Client: The target is a cyclophilin-like domain-containing protein from Brachyspira: MKKISIIMFFIFFSLCNAQENTKIKITVNNQVLEGVIYDTELSKEIMNIFPITVSMVGYGSREYYGSIEYRPKNITKGQLNFQNGDITYCARNNSLAIFYSQSSNPNLTMEVIPIGKVTSDLSIFHDLYNNGERIADITFSLY

The starting minibinder is: GLTQKEQVDIIDKFVEKKRQKALKKLSEEEADLLKMQIRIKYYKEYRKIKDDPEKLAAFLAALLAA

Predicted complex (target, then binder):
């Protein structure tokens, strides 16, 4: 009994304390990318509205961003920096963004809160922007 | 005709002029929000008409005249 209870406790404790990213699909026009959403309260709140399609505009050779209609409640402290692949929420303008390059304009003027990351190749964002495709329909969905 | 880069540059310049005009009356936050809304609006229209030379020419001419 004691040994079984200890083993069940460790299994339960591991499951309860596991923070796991959720794999998602990111469809950019008609091309499917892979990504993850983090295991934070804000990230899960936003993931609950998936699938969503966001009309995103390219900016600064670094990001595509667009507003969403749902306004999350679990707002946390943001940051003025990003990593390539970051999926972020900006509370100031209620927007999602995908950052794909730090090479041209890395400094943000509005705080962003990372909620996930694109885990597949980012070249489509470079191709779209360099080809003058400033608007893209980006669908976030669960598998 | 204009390259797609030149067409996009016309749109971006127009949007920035709108943001600069907005800054005379609004905060930077309000002007940047307006810029986002205008960018989405005009790039949706551009995407819709860019393959029609007559509509594209009218669209760009209106932006240049503004």
């Amino acid at each position: 009994m004691k040994k079984i209870s200890i083993i069940m406790f460790f299994i339960f404790f591991s499951l309860c304390n596991a923070q796991e990213n959720t794999k998602i699909k990111i469809t950019v026009n008609n091309q499917v990318l892979e990504g993850v959403i983090y295991d934070t309260e804000l990230s899960k709140e936003i993931m609950n509205i998936f699938p969503i399609t966001v009309s995103m505009v390219g900016y600064g050779s670094r990001e595509y961003y667009g507003s969403i209609e749902y306004r999350p409640k679990n707002i946390t402290k943001g940051q003025l920096n990003f990593q390539n692949g970051d999926i972020t929420y900006c509370a100031r303008n209620n927007s999602l963004a995908i950052f794909y390059s730090q090479s041209s304009n890395p400094n943000l003027t509005m705080e962003v809160i990372p909620i996930g990351k694109v885990t597949s190749d980012l070249s489509i964002f470079h191709d779209l922007y360099n080809n003058g495709e400033r608007i893209a329909d980006i669908t976030f969905s669960l598998y | 005709g204009l390259t797609q880069k030149e067409q996009v540059d016309i749109i971006d310049k127009f949007v920035e002029k709108k943001r600069q005009k907005a800054l005379k009356k609004l905060s930077e936050e309000e002007a940047d929000l307006l810029k986002m809304q205008i960018r989405i609006k005009y790039y949706k229209e551009y995407r819709k008409i860019k393959d029609d030379p007559e509509k594209l020419a009218a669209f760009l001419a209106a932006l240049l005249a503004a």

Consultant: Every structure and every effect on binding here is a computed prediction, not a measurement.

Client: What does R47T in the binder do to affinity for the target?

Consultant: It reduces predicted affinity. R47, on the binder's second helix, rests against target I135 and forms a salt bridge with target D137. Threonine is short and uncharged, and keeps neither contact. Binder Q4, E29 and D32 also lose packing. The starting design remains our baseline.

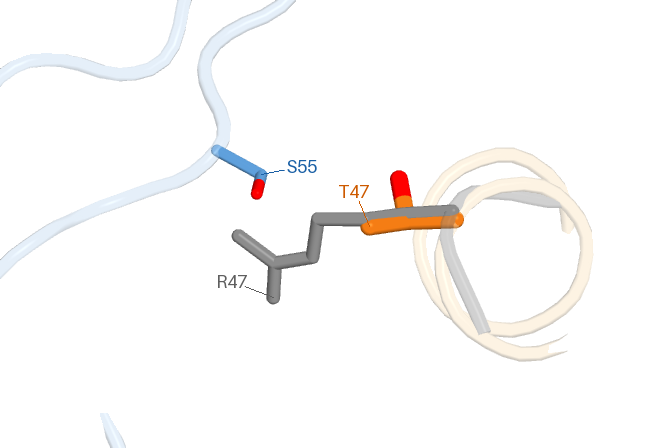
R47T near target S55, with the old binder overlaid on the new pose, the old side chain gray, the new one orange and the target blue. Throughout, dashed lines are the polar contacts of just the one model drawn; the text counts only contacts that most of the models share.

Client: Does M36L disrupt association with the target?

Consultant: No, predicted association is essentially unaffected. On the second helix, M36 lies against target Y65, S67 and N93. Leucine, similarly hydrophobic, covers the same patch plus target G66, while binder I40 loses touch with target V57. The change is not kept.

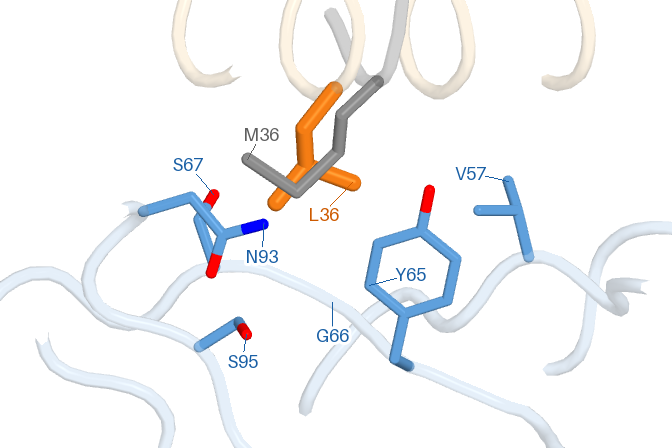
M36L among target V57, Y65, G66, S67, N93 and S95.

Client: Is the D12W/Y43W mutant predicted to improve on the baseline?

Consultant: No, it is a step backward. D12, on the first helix, has no lasting target contact, whereas W12 reaches target Y59. W43 keeps the tyrosine's contacts with target R134 and I135 and adds V57. However, binder R39 loses its hydrogen bond to the backbone of target G58. That may outweigh the added packing, though neither change can be blamed alone.

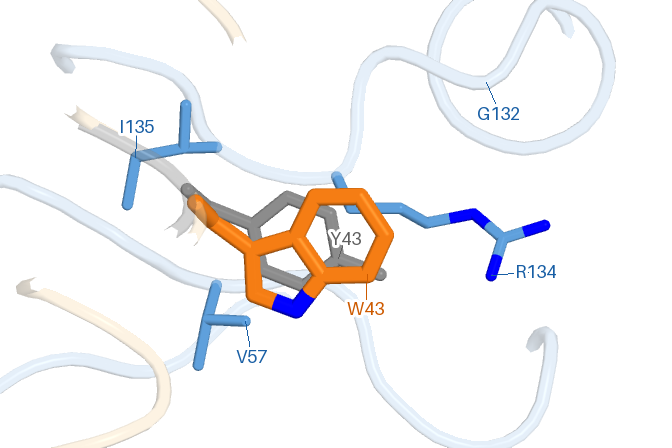
Y43W beside target V57, G132, R134 and I135.

Client: Where does R39G stand relative to the baseline?

Consultant: Far behind in predicted binding. R39, midway along the second helix, leans on target V57 and hydrogen bonds to the G58 backbone. The mutant cannot be placed reliably on the target. Glycine removes the side chain and tends to destabilize helices, and either effect could matter.

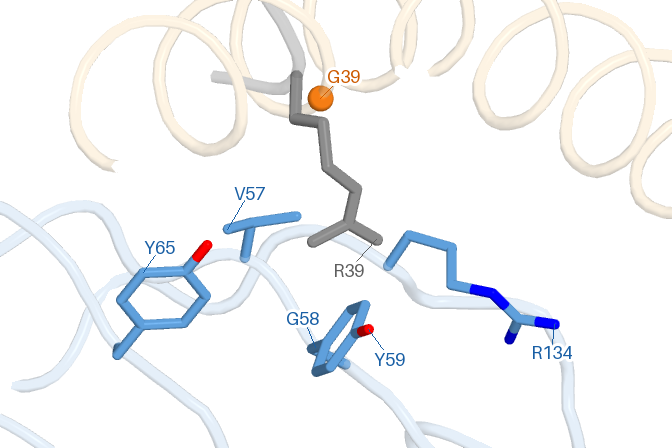
R39G with target V57, G58, Y59, Y65 and R134.

Client: Is Y43H favorable or unfavorable for binding?

Consultant: Neither; the prediction looks neutral. Histidine preserves the packing against target R134 and I135 and also touches V57. A smaller aromatic ring seems sufficient here, but it brings no clear gain, so Y43 stays.

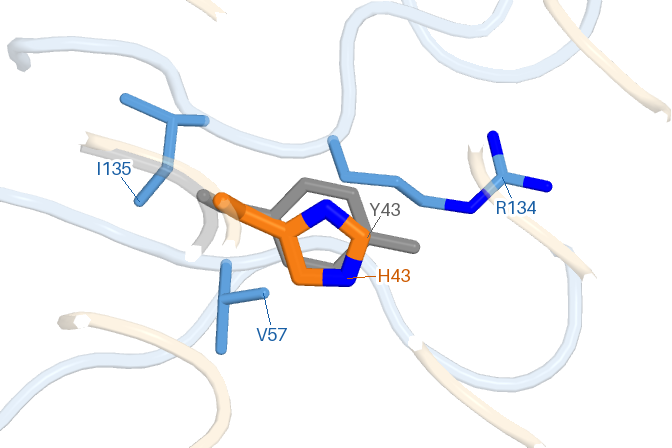
Y43H beside target V57, R134 and I135.

Client: How is binding affected by D32F?

Consultant: Very negatively, in the prediction. D32, on the second helix, sits against target M110. Phenylalanine might seem a natural partner for methionine, yet no dependable bound arrangement emerges. The site may need something small or polar.

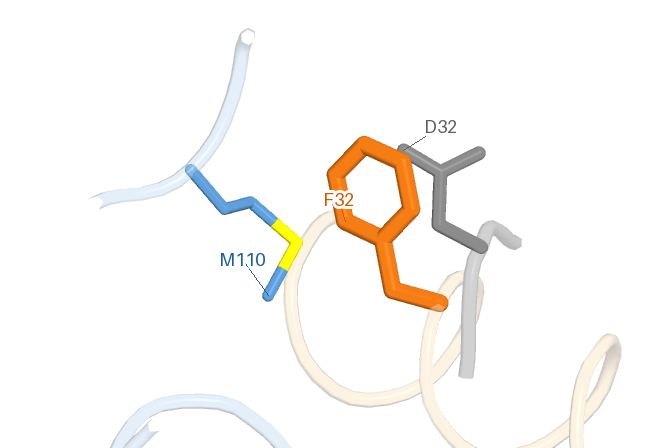
D32F next to target M110.

Client: What does E29W do to affinity?

Consultant: It leaves predicted affinity about where it is. E29, early in the second helix, lies along target R92 and forms a salt bridge with it. Tryptophan gives up the charge pairing but keeps the contact, and its broad ring against arginine may compensate. E29 is retained.

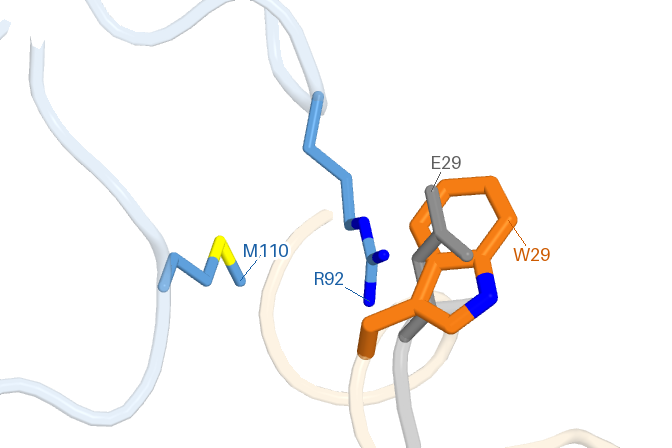
E29W with target R92 and M110.

Client: Does V8T/Y43S disrupt association?

Consultant: Yes, predicted association is severely disrupted. V8 on the first helix and Y43 on the second both touch target R134, and Y43 also covers target I135. The mutant has no trustworthy placement. Making one side chain polar and stripping the other of its ring plausibly undermines this shared patch, but the effects cannot be separated.

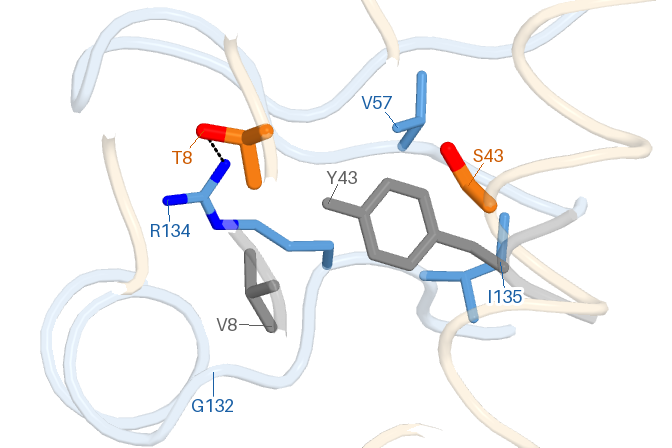
V8T/Y43S with target V57, G132, R134 and I135.

Client: Is D12F predicted to be an improvement?

Consultant: No, a large step backward. D12 has no persistent target contact to lose, and the mutant's position on the target is uncertain, so the contacts do not explain this result.

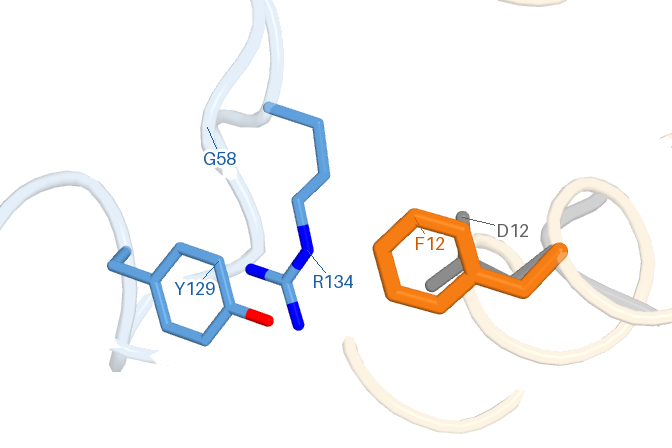
D12F overlaid on the earlier design's pose, near target G58, Y129 and R134.

Client: Where does V8F stand against the baseline?

Consultant: Ahead in predicted binding. Valine touches only target R134, while phenylalanine also reaches G132 in the adjoining target loop, a contact that binder Q4 gives up. Glycine leaves its backbone exposed, which may offer the ring a flat resting place. The V8F mutant becomes the baseline.

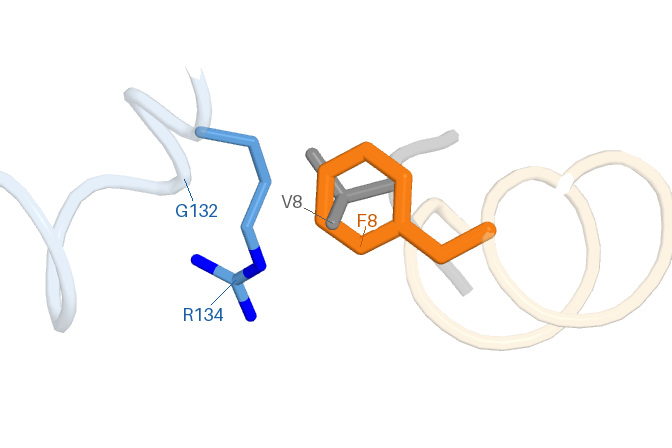
V8F beside target G132 and R134.

Client: Is R39L favorable or unfavorable?

Consultant: Unfavorable, as modelled. Leucine keeps the contact with target V57, but its side chain cannot hydrogen bond to the target G58 backbone. Binder D12 and Y43 gain polar contacts with target R134 without rescuing the mutant, which suggests that the bond to G58 is valuable.

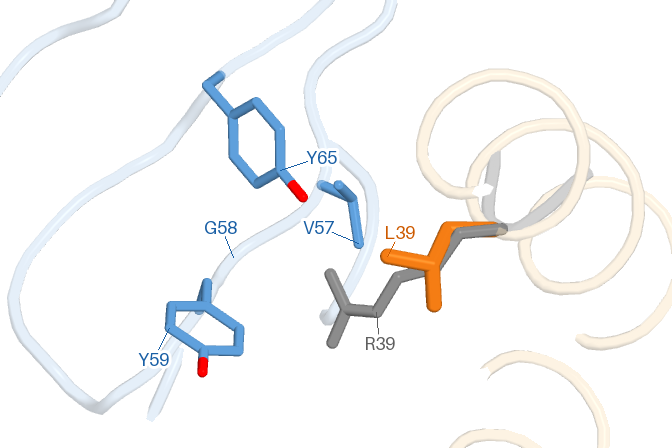
R39L with target V57, G58, Y59 and Y65.

Client: How is binding affected by E29F?

Consultant: Predicted binding suffers greatly. In this baseline E29 touches target R92 without a salt bridge, and phenylalanine touches it too. The contacts offer no explanation, and since tryptophan is tolerated in the starting design, we cannot simply blame an aromatic ring.

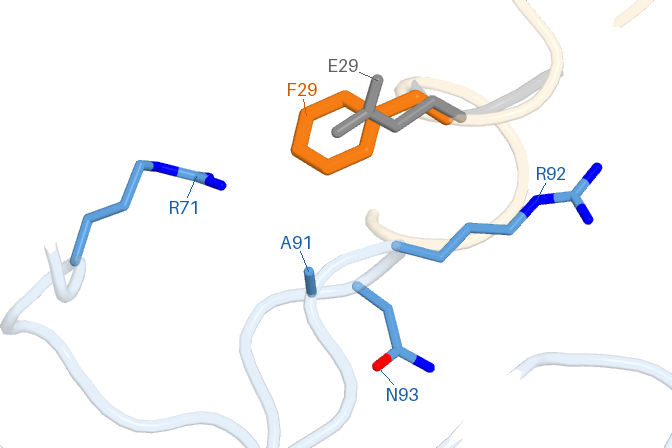
E29F near target R71, A91, R92 and N93.

Client: What does Y43D do to affinity?

Consultant: It sharply reduces predicted affinity. Y43 now spans target V57, R134 and I135. Aspartate keeps I135 and forms a salt bridge with R134, as does binder D12, but the ring's packing against V57 and R134 is gone. Binder R39 also ends up near the like charge of target R134. Charge pairing appears a poor substitute for the ring.

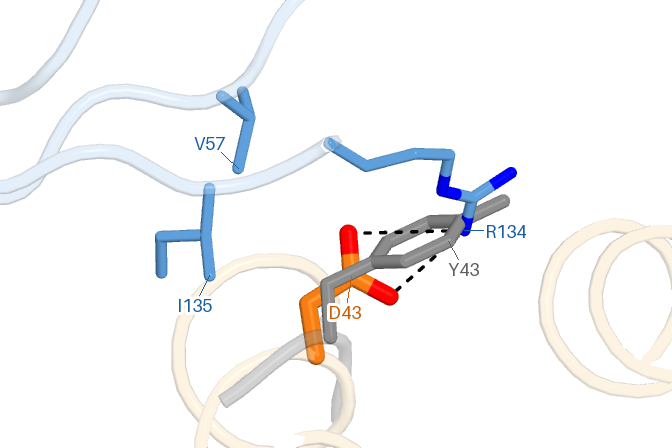
Y43D beside target V57, R134 and I135.

Client: Does M36R disrupt association?

Consultant: No, predicted association is strongly promoted. M36 lies over target Y65, G66, S67, N93 and S95. Arginine stays against Y65, makes a backbone hydrogen bond with it, touches target M110 and forms a salt bridge with target E63. Reaching that acid probably outweighs the nearby positive charge of target R62.

The binder also shifts. Its D12 and E29 pair with target R134 and R92 respectively, while its D32, R39 and I40 lose some packing, so the gain may partly reflect the new seating. M36R joins V8F in the baseline.

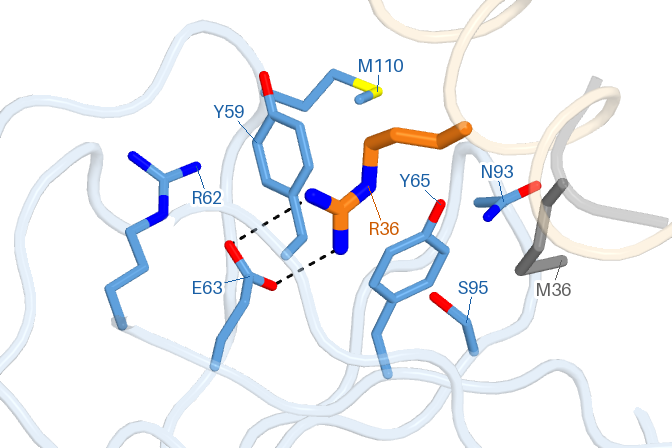
M36R among target Y59, R62, E63, Y65, N93, S95 and M110.

Client: Is F8D/R36Y predicted to improve on that baseline?

Consultant: No, it is a long step backward. D8 trades the ring's packing against target G132 and R134 for a salt bridge with R134, while binder D12 loses its own. Y36 settles on target Y65, G66 and S67 and hydrogen bonds to the S67 backbone, but the pairing with target E63 disappears. Either change could be costly.

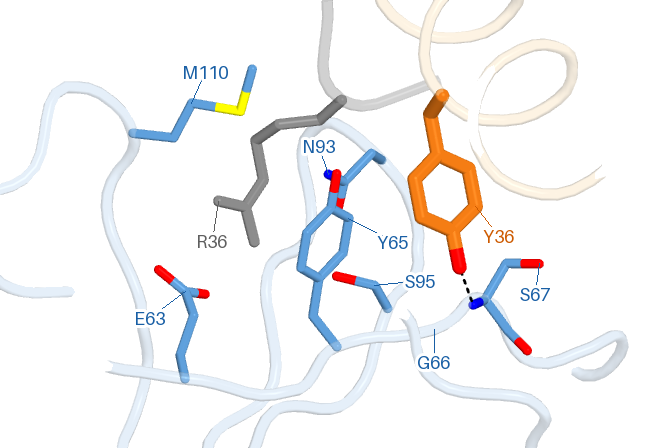
R36Y among target E63, Y65, G66, S67, N93, S95 and M110.

Client: Where does F8V/R39K stand?

Consultant: Ahead of the baseline in predicted binding. The restored valine now touches both target G132 and R134. Lysine keeps the hydrogen bond to target G58, rests on V57 instead of Y59, and avoids arginine's close approach to target R134. Binder Q4 gains a hydrogen bond to the target N131 backbone, and binder D9 pairs with R134, although binder K5 brings a like charge near it. Reduced repulsion at position 39 may help, but neither change is isolated. Both are carried forward.

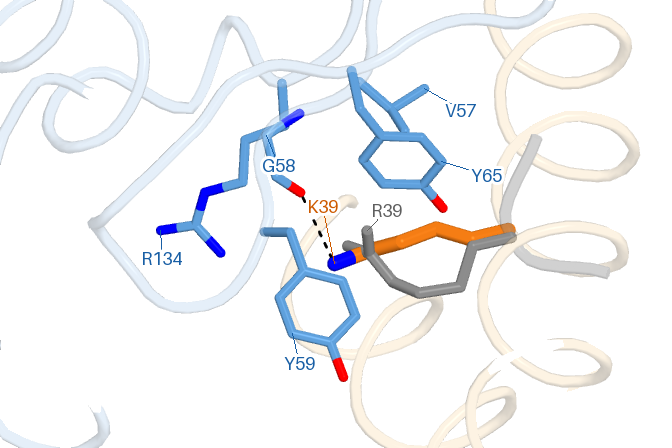
R39K with target V57, G58, Y59, Y65 and R134.

Client: Is V8K/L33N favorable or unfavorable?

Consultant: Highly unfavorable, by prediction. V8 contacts target G132 and R134, while L33, on the second helix, nestles against target R92, N93 and M110. The mutant finds no convincing bound position. Lysine could repel R134, and asparagine removes hydrophobic surface, so both are suspects.

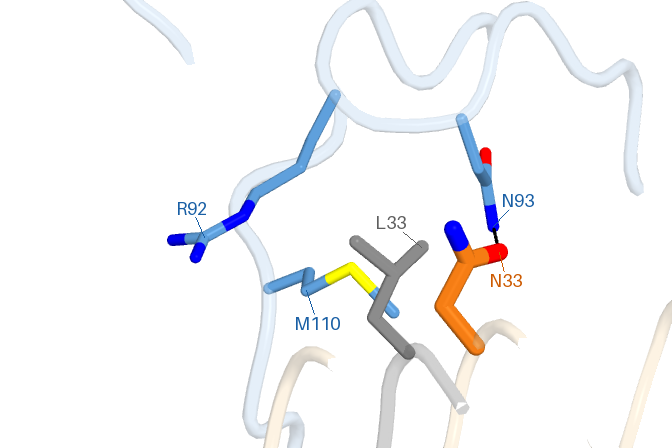
L33N beside target R92, N93 and M110.

Client: How is binding affected by A22S?

Consultant: Very negatively, as computed. Neither alanine nor serine makes a sustained target contact from this first-helix position. Elsewhere, binder D9 loses its salt bridge with target R134 and binder D32 leaves target M110, though other contacts appear. Serine is less suited to helices and may unsettle the fold, but the contacts do not clearly account for so large a drop.

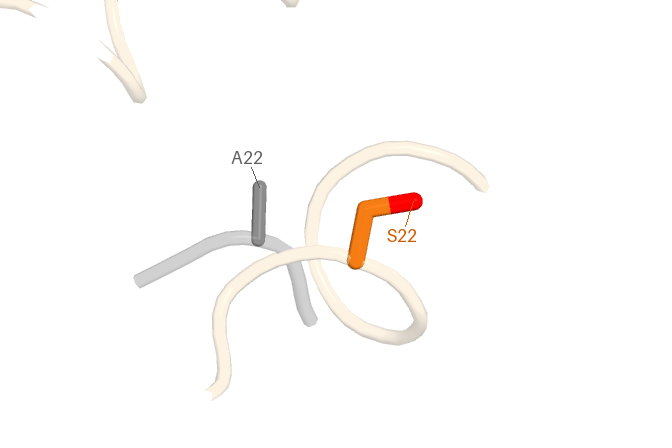
A22S, with no target residue close enough to be drawn.

Client: What does V8A do to affinity?

Consultant: It leaves predicted affinity roughly unchanged. Alanine still meets target G132 and R134. Binder R36 and K39 gain some packing, while binder D32, Q37 and I40 lose contacts. Bulk at position 8 seems unnecessary in this setting, and the baseline keeps valine.

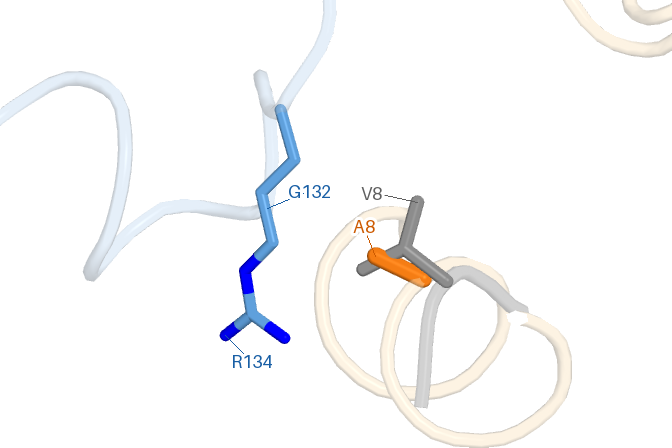
V8A beside target G132 and R134.

Client: Which design comes out best overall?

Consultant: The M36R/R39K mutant, with position 8 back at its original valine. Its predicted binding is far better than the starting design's, and its interface is modelled with confidence.

Its sequence is: GLTQKEQVDIIDKFVEKKRQKALKKLSEEEADLLKRQIKIKYYKEYRKIKDDPEKLAAFLAALLAA

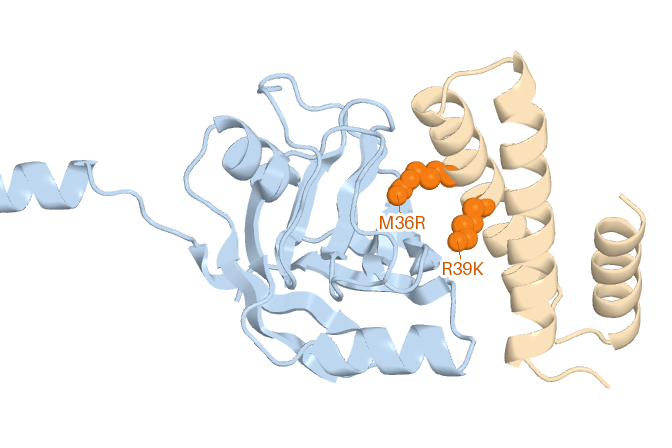
The whole final complex, with the target pale blue, the binder pale orange and the M36R/R39K side chains as orange spheres.

Client: What does this target want from a binder?

Consultant: The predictions favor an interface carried mainly by the binder's second helix. At position 36 they favor arginine, long enough to lie against target Y65 and pair with E63. At 39 they favor a long hydrogen bond donor, lysine or arginine, for the target G58 backbone. Position 43 suits a ring such as tyrosine or histidine over target V57, R134 and I135, and position 47 suits arginine opposite target D137.

Around that core, the best design keeps E29, D32 and L33 against the target loops bearing R92 and M110. On the first helix, the predictions favor a nonpolar residue at position 8, its best size depending on the rest of the design, with binder D9 and D12 supplying negative charge near target R134.

They argue against glycine or leucine at 39, aspartate at 43, threonine at 47, and phenylalanine at 12, 29 or 32. They also favor keeping binder A22, because even a position away from the target can be costly to change.